# Changing a nanobody against Mlr7069

The target is the Mlr7069 protein from Mesorhizobium: MHWLLKGGAVEPSVAVLKYRPGASVPRHRHVGLETIVVLEGTQSDENGDYPAGSVILNPVGTEHSVWTKDGCVVLIQWDLPVIILGETK

The starting nanobody, numbered sequentially along its chain, is: QVQLVESGGGLVQAGGSLRLSCAASGSTSGIINMGWYRQAPGKQRELVAAISPGGRTYYADSVKGRFTISRDNAKNTVYLQMNSLKPGDTAVYYCNLFGFYDGGAPVYWGQGTQVTVSS

In silico complex, binder last:
Amino acid sequence: MHWLLKGGAVEPSVAVLKYRPGASVPRHRHVGLETIVVLEGTQSDENGDYPAGSVILNPVGTEHSVWTKDGCVVLIQWDLPVIILGETK
Amino acid sequence: QVQLVESGGGLVQAGGSLRLSCAASGSTSGIINMGWYRQAPGKQRELVAAISPGGRTYYADSVKGRFTISRDNAKNTVYLQMNSLKPGDTAVYYCNLFGFYDGGAPVYWGQGTQVTVSS
């Protein structure tokens, strides 16, 4: 993971993330706009597979899990934190 | 690996206040979100409040105006100031940390601290 912008009172967070093959993100809800640009490889969620060159917008109120079979590199911008839904102790 | 240590729970009368703390230790450079969730018996776990590295906050509607989340980045500690407590706030409160480490996005939870609000 590499931070481009950590954010502030009025600024979103921006980072470049490298996911190894088989990596995943638990089911979560977006409470601010999330923008994802797939730079390399393919990122998947319940709605489909997104190869390099894809731009994904996750509006407020949407939920998904994320995974990658073969790995990917993505740029992500978050307006607000995500809410984790699927993991409990 | 990140470890979370929660404190500050307890029994309080309605209308009272408590301050919860959660300290994160270990490899903390990849932390994106810190927050508080709660779970009452027989109910699903719900978000209470979350805070970004830059200090942007989000609150559940049920706690807006009564609860305040803050973080001390130097200590990697998140706080929840709970004012005007109601019996309906009774729950186990869990500290949560979400981050991106080593090509994954692990989620860390504390052990939980009981908050009980008596009428």

All structures and outcomes here are computed predictions, and none was measured in a lab.

## Mutant 1

In the binder's CDR3, Phe100 goes to Tyr and Val107 to Thr. Phe100 rests against target Met1, Leu17, Tyr19 and Trp78, and Val107 against target Pro26 and Ile84. Predicted binding is weaker. No reliable pose emerges, but both changes bring a hydroxyl to largely nonpolar surfaces, which may be costly.

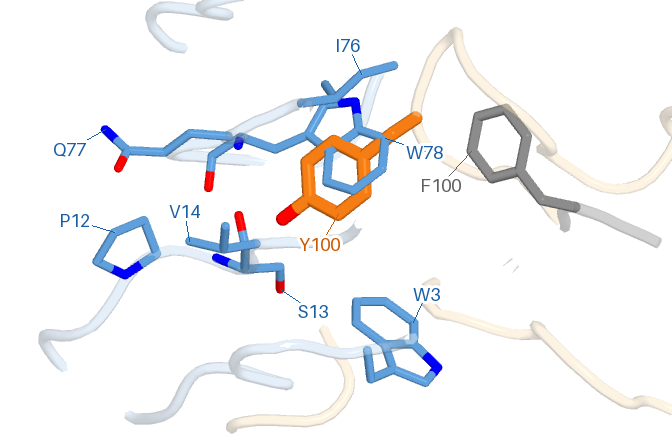
Phe100 to Tyr overlaid on the earlier pose near target Trp3 and Trp78, with the old side chain gray, the new one orange and target residues blue. The close-ups each come from a single predicted structure, whose polar contacts are dashed; the text follows the consensus of the predictions, so the two can differ.

## Mutant 2

The changes are Asn33 to Tyr, Ser52 to Gly, Arg56 to Ile and Gly103 to Arg. Asn33 (CDR1) and Ser52 (CDR2) touch target Pro81, and Gly103 grazes target Arg20. Asn33 and Arg56 hydrogen-bond to the target backbone at Val82 and Asp79, respectively. This mutant comes out behind in the prediction. Its placement is uncertain, though an Ile side chain cannot make arginine's hydrogen bond.

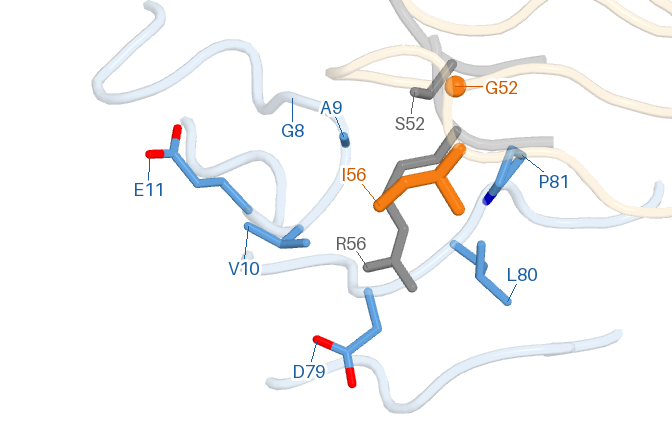
Arg56 to Ile and Ser52 to Gly overlaid on the earlier pose, near target Ala9, Asp79 and Pro81.

## Mutant 3

Here Asn33 goes to Val, Gly54 to Gln, Tyr58 to Trp and Ala105 to Glu. Asn33 bonds to target Val82, Gly54 skims the target's Lys6–Ala9 loop, Tyr58 covers target Val31 and Ile83, and Ala105 meets target Val25. Computed binding goes down, with no dependable pose. Crowding or a charge beside Val25 could contribute.

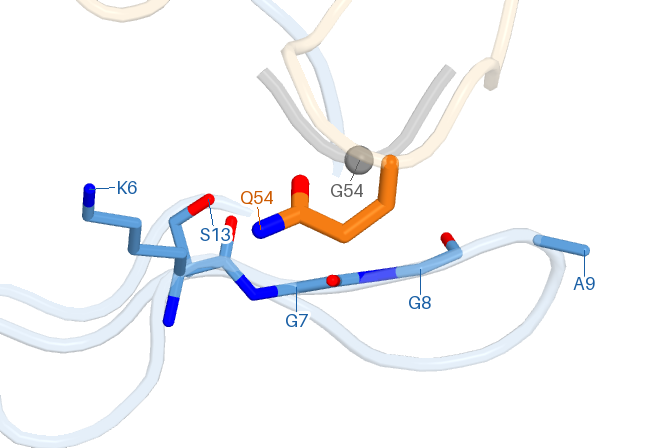
Gly54 to Gln overlaid on the earlier pose, beside target Lys6 through Ala9.

## Mutant 4

Phe98 to Ile is paired with Val107 to Tyr. Both old residues lean on target Ile84, with Phe98 also reaching target Val25 and Val82. The result is a predicted loss, so the starting design remains the running best. The complex is too uncertain to show which shape fits poorly.

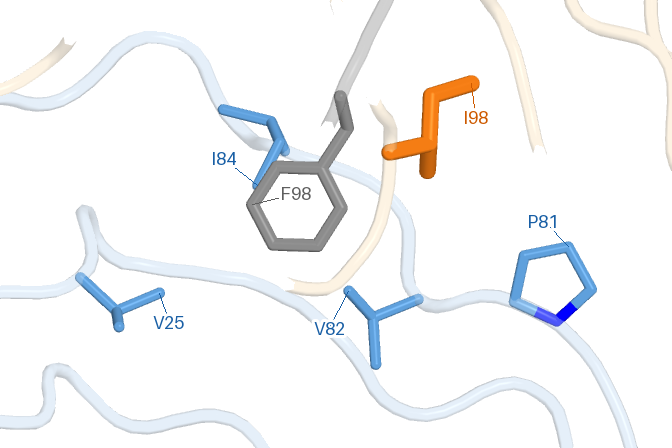
Phe98 to Ile near target Val25, Val82 and Ile84.

## Mutant 5

Tyr58, lying on target Val31 and Ile83, becomes Val. Gly104, with no consistent target contact, becomes Asn. Predicted binding is much stronger, making this the running best.

Val58 meets target Val31 and Pro81, and Asn104 meets target Arg20. Binder Gly103 gains a backbone hydrogen bond with Arg20, and binder Arg56 one to target Ala9, although binder Asn33 loses its bond. The loops may settle better, but neither change can be credited alone.

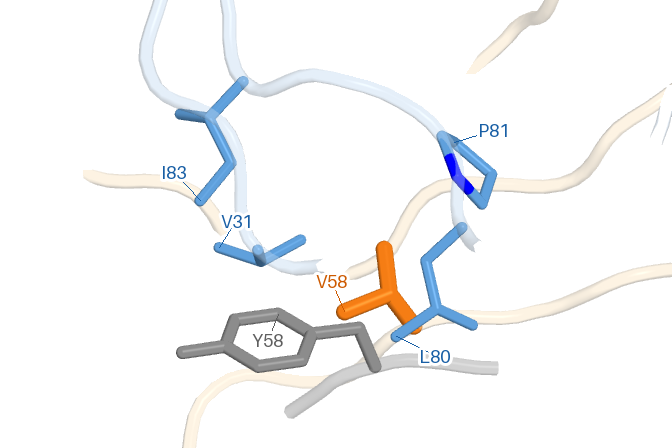
Tyr58 to Val near target Val31, Pro81 and Ile83.

## Mutant 6

In CDR2, Pro53 goes to Ala and Thr57 to Ile. Pro53 sits against target Trp3, while Thr57 only brushes target Leu80. Computed binding is about the same, and neither change is kept. Ala53 retains Trp3 and adds target Lys6, while Ile57 stays peripheral, suggesting that the proline ring is dispensable.

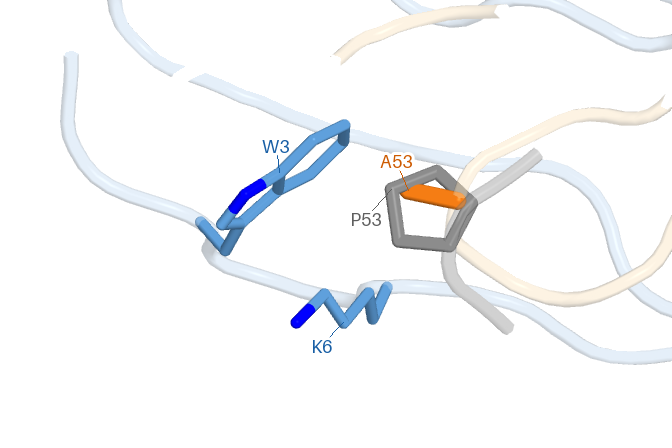
Pro53 to Ala beside target Trp3 and Lys6.

## Mutant 7

Arg56 becomes Leu and Phe98 becomes Met. Arg56 hydrogen-bonds to the target backbone at Gly8, Ala9 and Asp79, and Phe98 covers target Val25, Val82 and Ile84. The predicted loss is large. Leu56 only touches Gly8, and Met98 keeps only Ile84. Losing arginine's hydrogen bonds is a plausible cause, though the thinner packing may also matter.

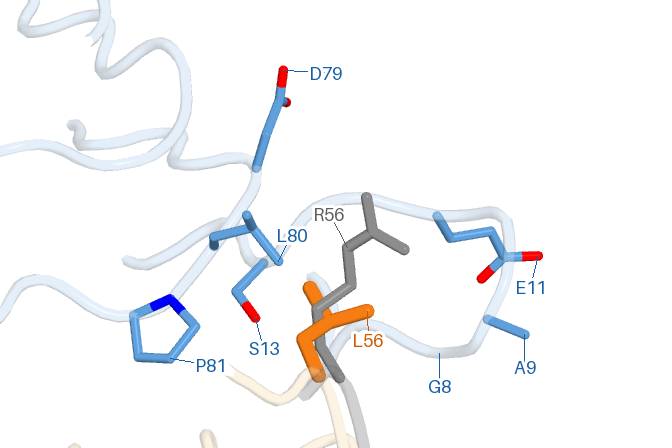
Arg56 to Leu near target Gly8, Ala9 and Asp79.

## Mutant 8

Ile31 and Gly103 both become Leu. Ile31 grazes target Met1 and Trp3, and Gly103 shares a backbone hydrogen bond with target Arg20. This pair comes out far behind in the prediction. Without a trustworthy pose, the reason stays open.

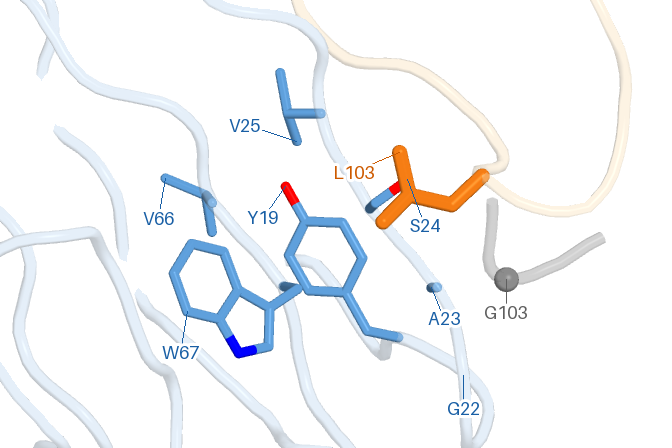
Gly103 to Leu overlaid on the earlier pose, near target Tyr19, Ala23 and Ser24.

## Mutant 9

This mutant takes Asn33 to Thr, Ile51 to Gln, Phe98 to Met and Asp102 to Gln. Asn33 contacts target Pro81, which Ile51 just brushes. Phe98 covers target Val25, Val82 and Ile84, and Asp102's backbone bonds to target Arg20. Predicted binding is weaker. Gln102 preserves that bond, but Thr33 and Met98 hardly reach the target, so looser packing may be responsible.

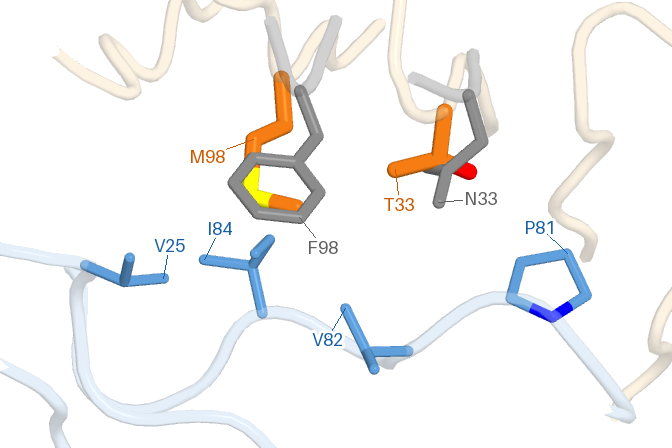
Phe98 to Met and Asn33 to Thr near target Val25, Pro81, Val82 and Ile84.

## Mutant 10

Asn33, against target Pro81, goes to Gln. Phe98, against target Val25, Val82 and Ile84, goes to Leu. Computed binding goes up, and both changes enter the running best.

Gln33 keeps Pro81 and restores the hydrogen bond to the Val82 backbone, probably because its amide reaches farther. Leu98 makes only light contact, so an aromatic ring seems unnecessary there. Binder Trp109 also gains contact with target Glu87.

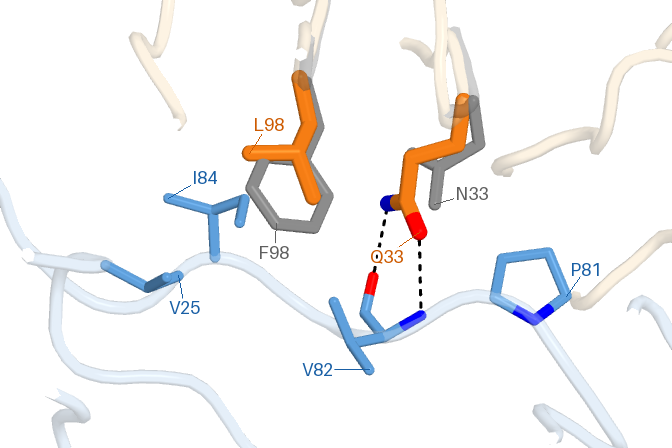
Phe98 to Leu and Asn33 to Gln near target Val25, Pro81, Val82 and Ile84.

## Mutant 11

The changes are Pro53 to Ala, Gly55 to Thr, Tyr101 to Trp and Pro106 to Glu. Pro53 touches target Trp3, Gly55 skims target Gly7, and the other two have no lasting contact. The mutant comes out ahead in the prediction and becomes the running best.

Thr55 rests on target Gly8 and hydrogen-bonds to the backbone of target Ala9, while binder Arg45 gains a salt bridge with target Glu87. Ala53 again adds target Lys6, but Trp101 and Glu106 barely reach the target. Thr55 is a plausible contributor, though it is never tested alone.

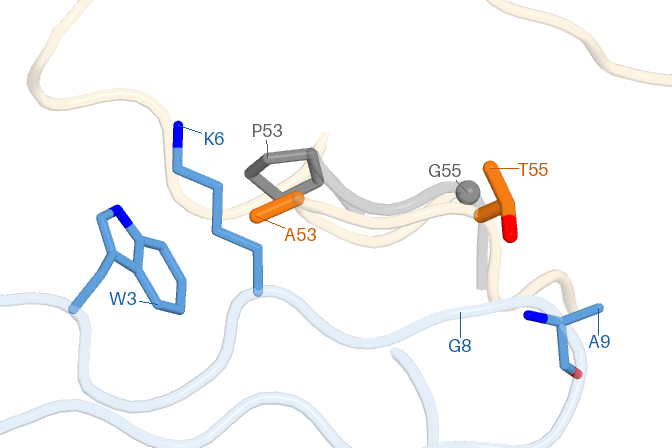
Pro53 to Ala and Gly55 to Thr beside target Trp3, Lys6, Gly8 and Ala9.

## Mutant 12

Gly30 goes to Asp and Asn96 to His. The old residues lightly touch target Met1 and Ile84, respectively. A predicted loss follows. Asp30 now presses on Met1, perhaps a poor partner for a charge, and His96 stays marginal. Binder Ala53 loses target Lys6 and binder Leu98 loses Ile84, but CDR2 gains other contacts, leaving the cause unclear.

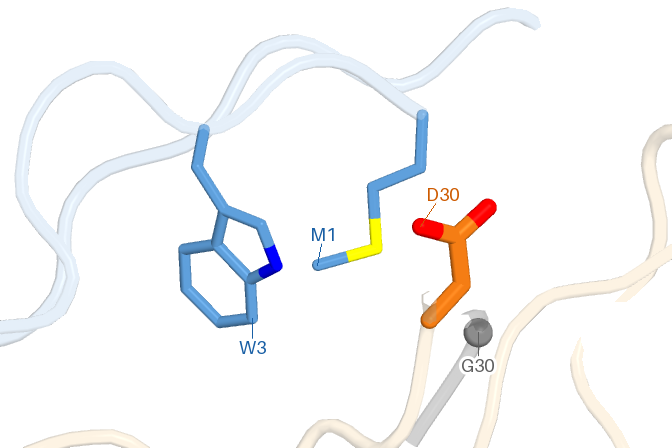
Gly30 to Asp near target Met1 and Trp3.

## Mutant 13

Ile32, on target Met1 and Trp78, becomes Leu. Phe100, on target Met1, Leu17, Lys18 and Tyr19, becomes Ile. Computed binding goes down. Leu32 adds target Trp3, but Ile100 gives up Met1 and Lys18, suggesting that a broad ring spans this patch better.

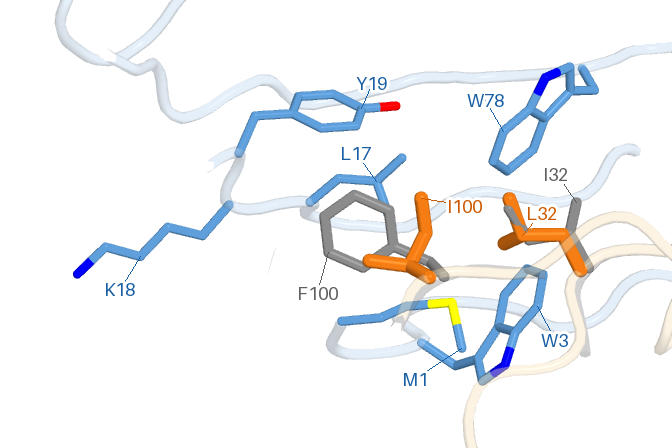
Phe100 to Ile and Ile32 to Leu among target Met1, Trp3, Leu17, Tyr19 and Trp78.

## Mutant 14

Arg56 goes to His and Asn96 to Trp. Arg56 bonds to the target backbone at Gly8, Ala9 and Asp79, while Asn96 grazes target Ile84. Predicted binding is far weaker.

His56 still bonds to Gly8 and Asp79 and adds target Glu11, but both it and binder Thr55 lack a bond to Ala9. Trp96 settles on Ile84 as binder Tyr37 loses target Ile83. Arginine's reach and charge may matter, or the bulky Trp may disturb its neighbors.

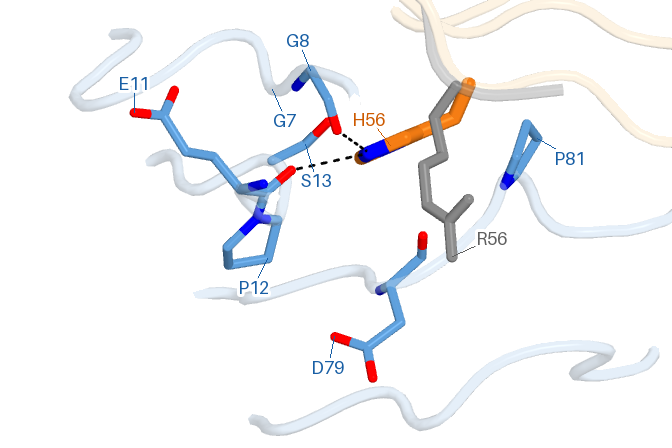
Arg56 to His near target Gly8, Glu11 and Asp79.

## Mutant 15

Asp102 becomes Asn and Gly103 becomes Phe. Both old residues hydrogen-bond to target Arg20 through their backbones. Computed binding holds about level, and the running best stays. Both bonds survive, as backbone bonds can when side chains change. Phe103 adds packing on target Lys18, Tyr19 and Arg20, while binder Arg45 loses its salt bridge, possibly offsetting that.

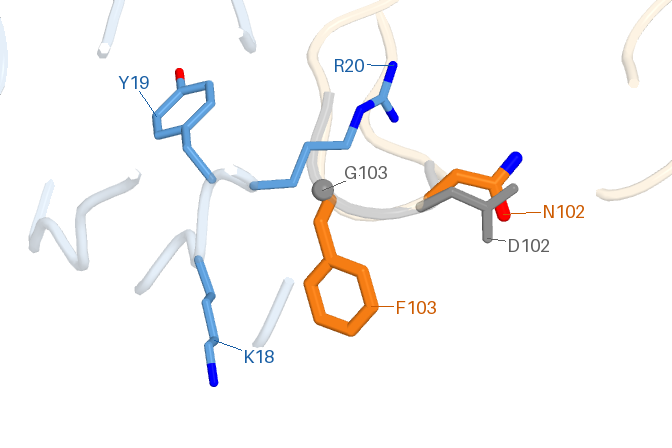
Gly103 to Phe and Asp102 to Asn beside target Lys18, Tyr19 and Arg20.

## Mutant 16

Gly103, backbone-bonded to target Arg20, goes to Leu, as does Tyr108, which has no regular target contact. This mutant falls behind in the prediction. Leu103 keeps the bond and touches target Lys18, Tyr19 and Arg20, and Leu108 stays clear. Binder Ala53 loses target Lys6 and binder Arg56 its backbone-to-backbone bond with target Gly8, but the local contacts do not explain the loss.

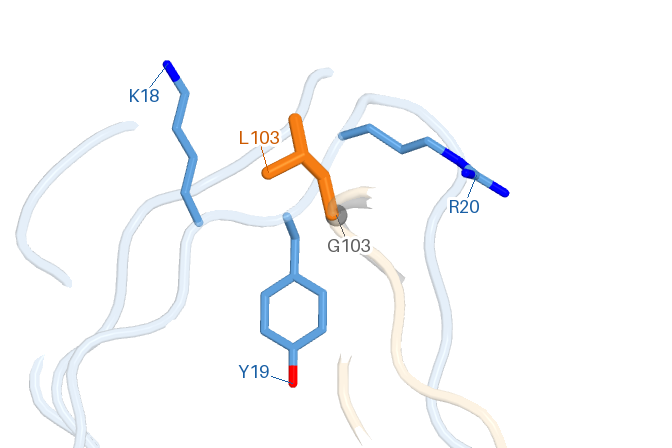
Gly103 to Leu beside target Lys18, Tyr19 and Arg20.

## What this target wants from a binder

The overall best is mutant 11, which carries the changes from mutants 5 and 10 and has much stronger predicted binding than the start: QVQLVESGGGLVQAGGSLRLSCAASGSTSGIIQMGWYRQAPGKQRELVAAISAGTRTVYADSVKGRFTISRDNAKNTVYLQMNSLKPGDTAVYYCNLLGFWDGNAEVYWGQGTQVTVSS

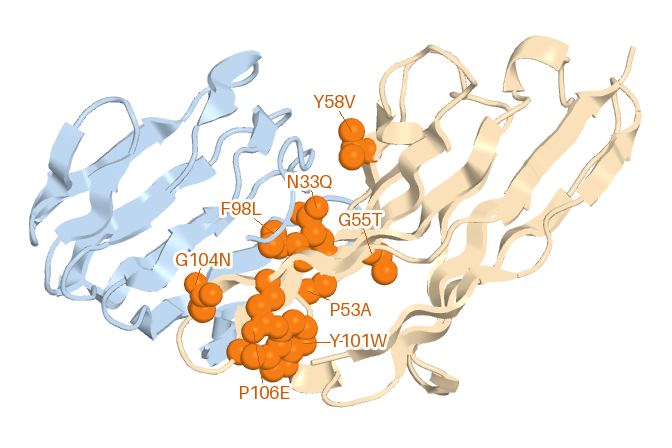
The final complex, with the target pale blue, the binder pale orange and side chains that differ from the start as orange spheres.

Because changes came in groups, preferences at single positions are inferences. The predictions favor binder side chains that hydrogen-bond to the target's backbone: Gln33 to Val82, Tyr37 to Ile84, and Thr55 and Arg56 to Ala9, with Arg56 also reaching Asp79. Around target Arg20, they favor the backbone bonds of binder positions 102 and 103, with polar Asn104 alongside.

For packing, they favor binder Phe100 across target Met1 and Leu17–Tyr19, with binder Ile32 on target Met1 and Trp78. Compact nonpolar side chains suit the target's Pro81–Ile84 stretch, namely binder Val58, Leu98 and Val107.

The changes to avoid are replacing binder Arg56, Phe100 or Val107, or introducing Met98 or Leu103, since every mutant doing so shows a predicted loss. Extra contact alone, as at binder position 103, does not ensure a predicted gain.